The target is a DUF3710 domain-containing protein from a Pseudonocardiales bacterium.

Target sequence: MFGRRRRQRHELVDGAFLDEEPAGGDEIRGEDAALVEGPYDAADAPVDDRPRLDLGSLRLLVPEGAQLQVEVDRGGPVRAVHLVVPQGQITVTAYAAPRSGGLWAAVARELAGQLRSDGARIGLHAGEWGREISAVTPDAVLRFLGVDGPRWMLRGVAAGSQAQADALAEALRDVVRATVVVRGPDPLPVRSALPLQLPEPLAEQLEQAAPQAKQGARAQPVARITQRGRRPGTARP

Starting nanobody, numbered sequentially along the chain like the target: DVQLQASGGGSVQAGGSLRLSCVASQNIADFFLVGWYRQVPGSQRERVALILLQFTFYAGSVEGRFTISRDNAKNSIYLQMNNLKPEDSAVYYCRAQDLISYWGQGTQVTVSS

All structures and binding effects described here were computed, and none has been tested in an experiment.

## Variant 1: D98E

With D98E in CDR3, the nanobody was predicted to hold the target far more weakly than the starting design did. The binder's D98 had rested against target Y95, with a backbone hydrogen bond to target R155. Glutamate, one carbon longer, hydrogen-bonded to Y95 and formed a salt bridge with R155. Those contacts looked attractive, but the binder also shifted on the target, so the extra length may have come at the expense of the overall fit.

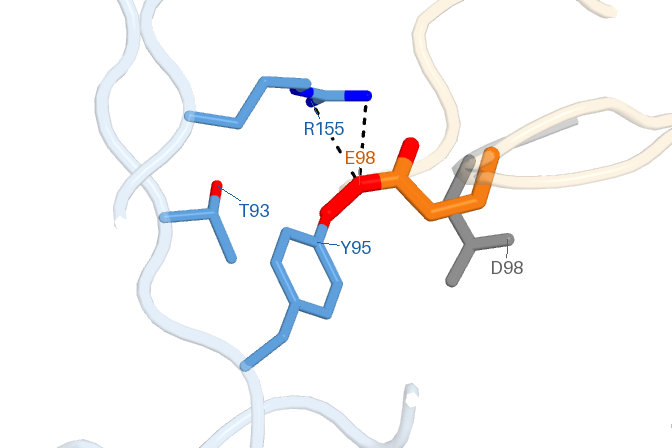
D98E beside target T93, Y95 and R155, with the old side chain in gray, the new one in orange and target residues in blue. Here and below, any dashes link polar atoms that lie close in one sampled model; the text goes by what most predictions agree on, which may be fewer bonds.

## Variant 2: L53E, F57R, I100G

The modeled interface for L53E and F57R in CDR2, plus I100G in CDR3, was far worse than that of the starting design. The binder's L53 had lain against target strand residues Q89, V157, A158 and A159. Glutamate hydrogen-bonded to Q89 but left A158 and put a charge on a largely nonpolar patch, a plausible cost. Binder R57 stayed by the target's D139 loop, while G100 gave up only glancing contacts. Binder D30 and F32 also lost packing, and no single mutation could be blamed.

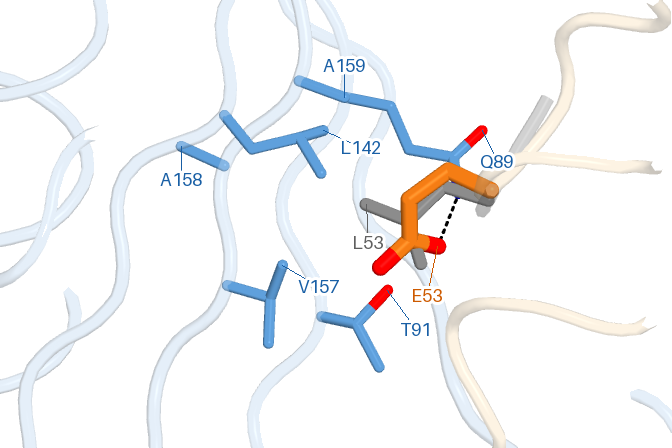
L53E among target Q89, T91, L142, V157, A158 and A159.

## Variant 3: L50N, T56R, D98E

Combining L50N and T56R in CDR2 with D98E probably made a worse binder than the starting design. Binder position 50 had no lasting target contact either way, and position 56 lost a faint one with target D139. This time E98 simply reproduced the aspartate's contacts, while binder F32 came away from target V157. Both variants carrying E98 had now fallen short, although the other mutations could have contributed here.

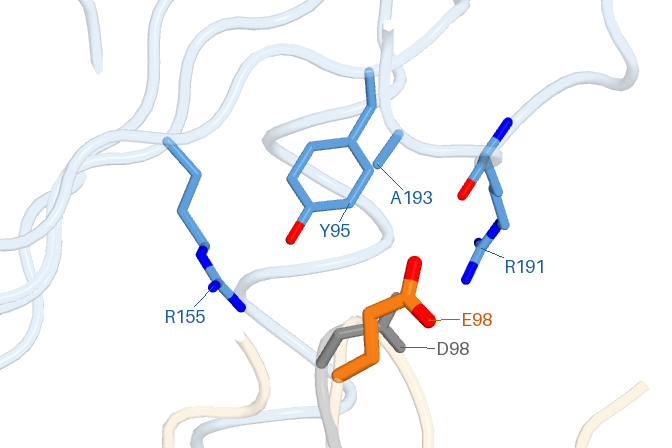
D98E near target Y95, R155, R191 and A193.

## Variant 4: S101D

Under S101D in CDR3, the predicted interface became weaker. The serine had only brushed Q114 on a target helix, and aspartate settled against it more fully. However, the binder shifted and its D98 lost the backbone hydrogen bond to target R155. A small local gain seemed to have disturbed a more useful part of the loop.

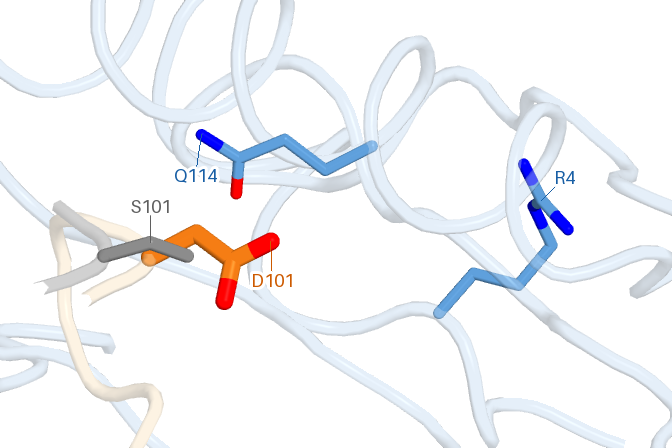
S101D with target R4 and Q114.

## Variant 5: F55R

Set against the starting design, the CDR2 mutation F55R was expected to bind more tightly. Phenylalanine had covered target A140, A159 and G160, whereas arginine lay against Q89 and A159. The binder repositioned, bringing its L53 onto target T91 and its Q54 onto target H82, with a new hydrogen bond from Q54 to target Q69. Binder L99 lost touch with target M153.

Arginine formed no salt bridge, so the benefit may have come from a flexible side chain letting CDR2 sit better on the target's strands. F55R was carried forward as the best design so far.

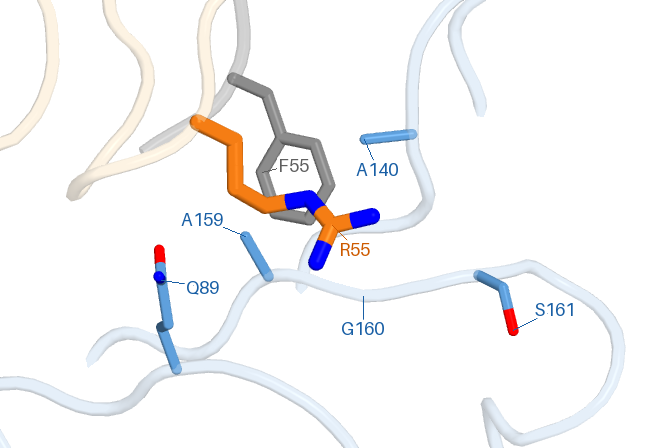
F55R near target Q89, A140, A159, G160 and S161.

## Variant 6: N27W, A29R, D30E

The prediction for N27W, A29R and D30E, all in CDR1, was a large drop in binding from the best design so far. The binder's N27 had hydrogen-bonded to target R79, including its backbone. Tryptophan touched target D73 and R79 but made neither bond. Arginine at binder position 29 lost the alanine's contact with R79, perhaps because like charges repel, and E30 only grazed the target. CDR2 also lost its recent contacts with target T91 and Q69. Together, the larger side chains seemed a poor fit around R79.

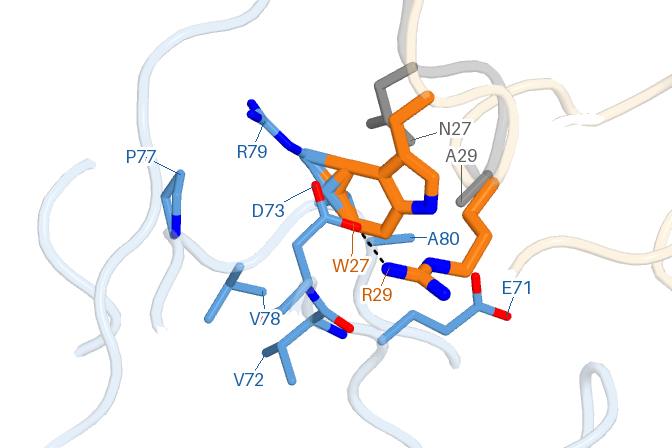
A29R and N27W near target E71, D73, P77, R79 and A80.

## Variant 7: N27Y, L52I, R55Y

With N27Y in CDR1 and L52I and R55Y in CDR2, the target was expected to be held far more weakly. Binder Y27 touched target R79 without the asparagine's hydrogen bonds, and framework N75 lost its own bond to R79. Binder I52 kept the leucine's contact with target L142. Binder Y55 lay on target A159 and G160, much as the original phenylalanine had, and Q54 left target H82. Either the lost hydrogen bonds or the return of a ring at position 55 could have been costly.

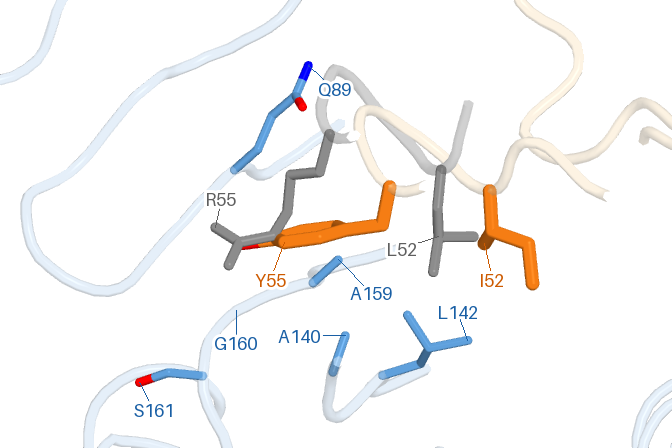
R55Y and L52I near target Q89, A140, L142, A159 and G160.

## Variant 8: D30E

The computed interface for D30E alone was about as good as that of the best design so far. Glutamate kept the aspartate's contact with target A80 and added a hydrogen bond to the backbone of target V81, while binder L53 slipped off target T91. The mutation was not kept, but its neutrality suggested that N27W, A29R or the combination had caused the drop in variant 6.

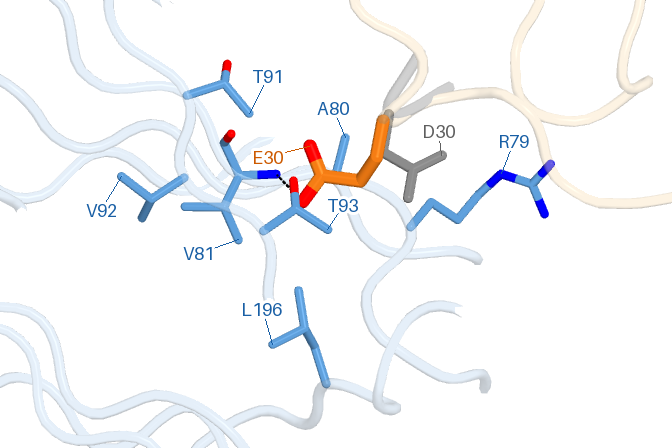
D30E near target R79, A80, V81, T91 and T93.

## Variant 9: F32W

F32W in CDR1 probably made a better binder. The phenylalanine had sat between L111 on a target helix and F144, R155 and V157 on the target's strands. Tryptophan kept the three hydrophobic partners, though neither it nor binder L99 now packed against R155. With no new partners to explain the gain, a reasonable inference was that the larger ring filled this greasy pocket more completely. F32W joined F55R in the best design so far.

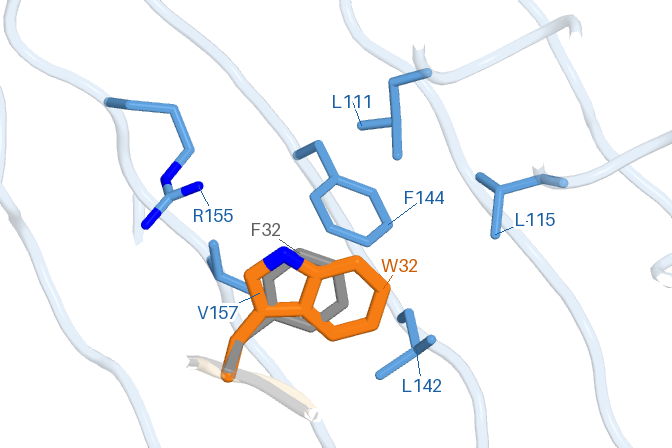
F32W among target L111, L115, L142, F144, R155 and V157.

## Variant 10: L53P

Under L53P, the predicted interface became far weaker. The CDR2 leucine had spanned target Q89, I90, T91, A158 and A159, and with proline there, no reliable binding arrangement emerged. Proline has less reach and restricts the backbone, so it may have both removed packing and distorted the loop.

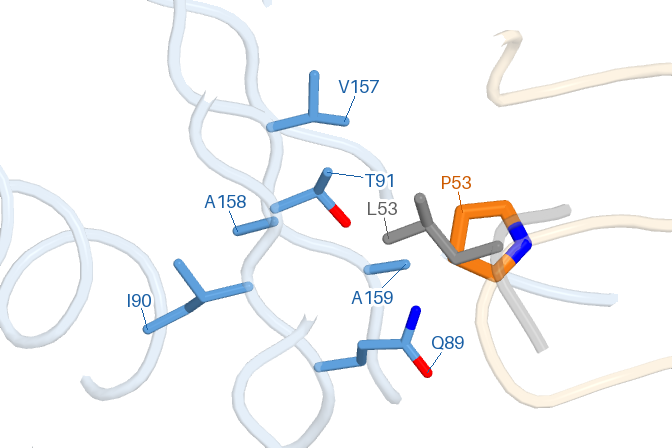
L53P with target Q89, I90, T91, V157, A158 and A159.

## Variant 11: R95L

Compared with the best design so far, R95L at the base of CDR3 was predicted to bind far more weakly. The binder's arginine had formed a salt bridge with D118 on a target helix. Leucine, shorter and uncharged, found no stable partner. Binder L99 picked up target V107 and M153, but that apparently could not replace the charge pair.

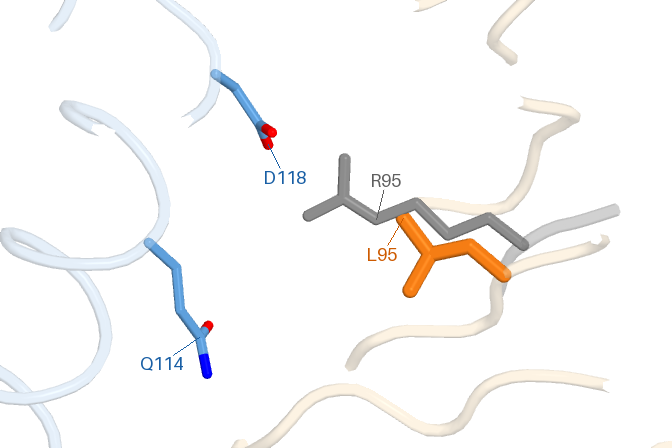
R95L near target Q114 and D118.

## Variant 12: D30I, F57S, I100D

D30I, F57S and I100D, one in each CDR, were predicted to leave binding about the same. Binder I30 only skimmed target A80 and its surroundings, while S57 added a hydrogen bond to target D139, which the phenylalanine had merely touched. Binder D100 formed a salt bridge with target R191 but also sat near the like-charged target E110. Elsewhere, binder L99 gained packing, Q54 left target H82, and D98 lost its backbone bond to target R155. Gains and losses may have canceled, and none of the mutations was kept.

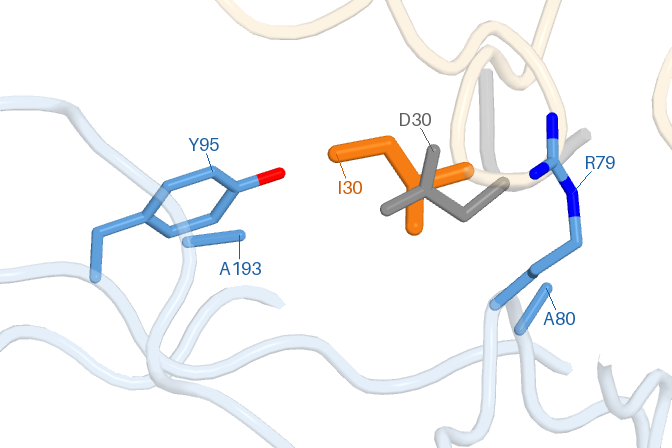
D30I near target R79, A80, Y95 and A193.

## Variant 13: S101T

With S101T, the nanobody was expected to hold the target more weakly. Threonine turned the serine's faint contact with target Q114 into a hydrogen bond, and binder L99 gained target M153, but binder Q54 lost its bond to target Q69. These contacts did not clearly explain the decline. As with aspartate, a larger residue at position 101 engaged Q114 more closely while a hydrogen bond disappeared elsewhere.

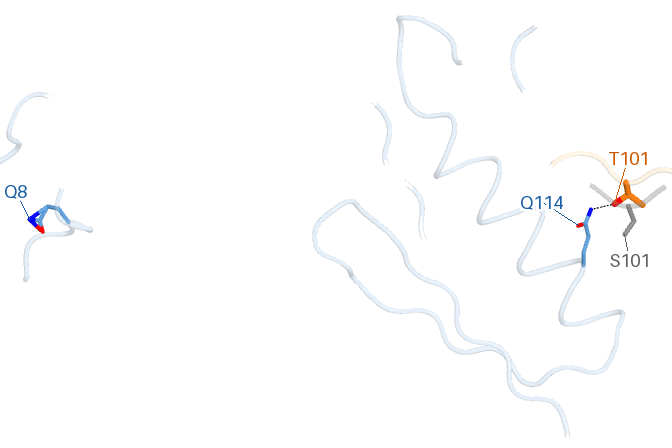
S101T with target Q8 and Q114.

## Variant 14: L99G

The modeled interface for L99G in CDR3 was far worse than that of the best design so far. The leucine had nestled against target Y95 and R191, and the glycine variant could not be placed on the target with confidence. Removing the side chain probably took away a hydrophobic anchor and made the loop floppier.

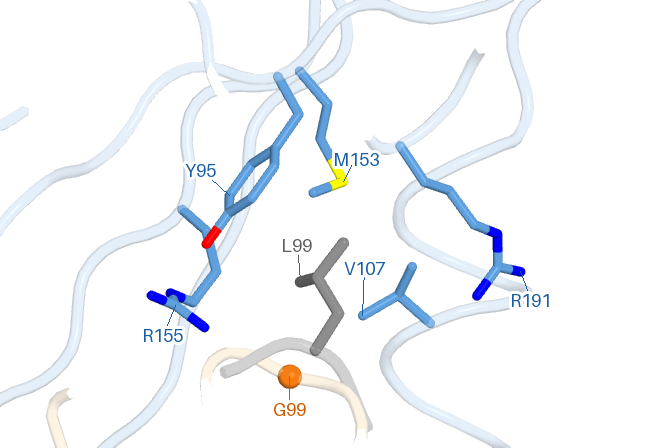
L99G, laid onto the earlier design's pose, with target Y95, V107, M153, R155 and R191.

## Variant 15: W32Q

W32Q probably made a far worse binder. Tryptophan had occupied the pocket lined by target L111, F144 and V157, and glutamine yielded no dependable model of the complex. A smaller, polar side chain has little to offer such a hydrophobic site. The predicted order of tryptophan, then phenylalanine, then glutamine suggested that nonpolar bulk mattered here.

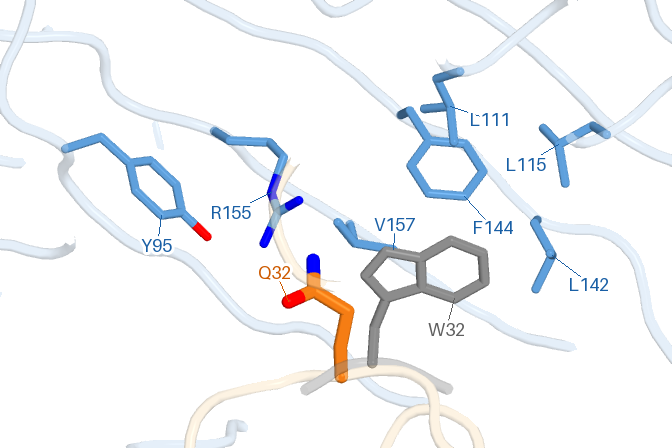
W32Q among target Y95, L111, L115, L142, F144, R155 and V157.

## Variant 16: Q54L, Q97F, I100D

Under Q54L in CDR2, with Q97F and I100D in CDR3, the predicted interface became stronger. Binder L54 gave up the hydrogen bond to target Q69 but packed against target H82 and Q89, keeping the backbone bond to Q89. Binder F97 traded a hydrogen bond to target Q114 for packing against target L111 and Q114. Binder D100 again paired with target R191 despite the nearby E110.

Elsewhere, binder W32 reached target L142 and framework R47 formed a salt bridge with target D139, while binder R55 and D98 lost some packing. Added nonpolar contact was a plausible source of the gain, particularly as I100D had also appeared in a neutral variant, but no mutation was isolated. All three were kept.

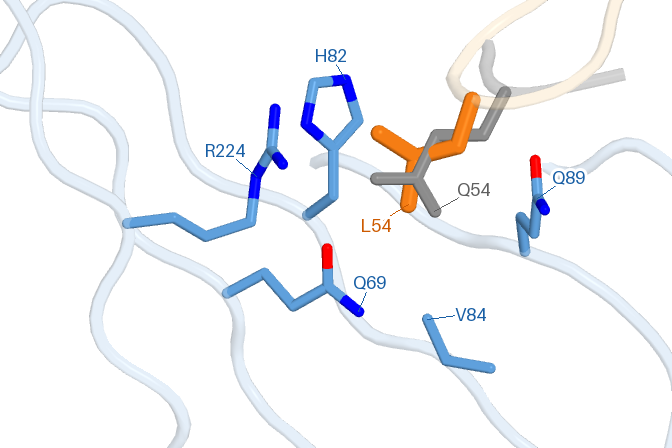
Q54L near target Q69, H82, V84, Q89 and R224.

## What this target wants

The best design overall carried F32W, Q54L, F55R, Q97F and I100D. It was predicted to bind far better than the starting nanobody, with a confidently modeled interface.

Final sequence: DVQLQASGGGSVQAGGSLRLSCVASQNIADFWLVGWYRQVPGSQRERVALILLLRTFYAGSVEGRFTISRDNAKNSIYLQMNNLKPEDSAVYYCRAFDLDSYWGQGTQVTVSS

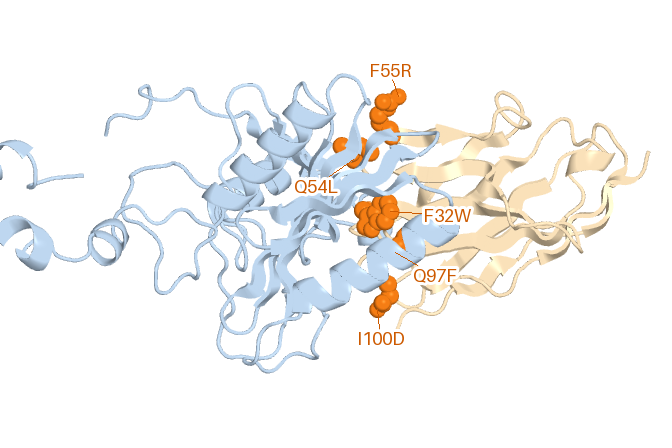
The final complex, with the target in pale blue, the binder in pale orange and side chains that differ from the start as orange spheres.

The predictions favored a hydrophobic center: a large aromatic at binder position 32 for the pocket around target F144 and V157, leucine at 53 on the strands bearing target Q89 and A159, and leucine at 99 against target Y95. Nonpolar L54 and F97 extended that packing, though they were supported only as a group with D100.

Around that center, the models favored binder R95 paired with target D118, the short D98 beside target R155, and arginine over phenylalanine at binder position 55. Keeping N27 to hydrogen-bond with target R79 also looked sensible, although it was never changed alone. Binder position 30 appeared more forgiving.

The predictions argued against polar residues, proline or glycine in place of the hydrophobic anchors, against removing the charge at binder position 95, and against lengthening D98 or enlarging S101. An extra hydrogen bond or salt bridge was not enough on its own, since several variants gained one and still had weaker predicted binding.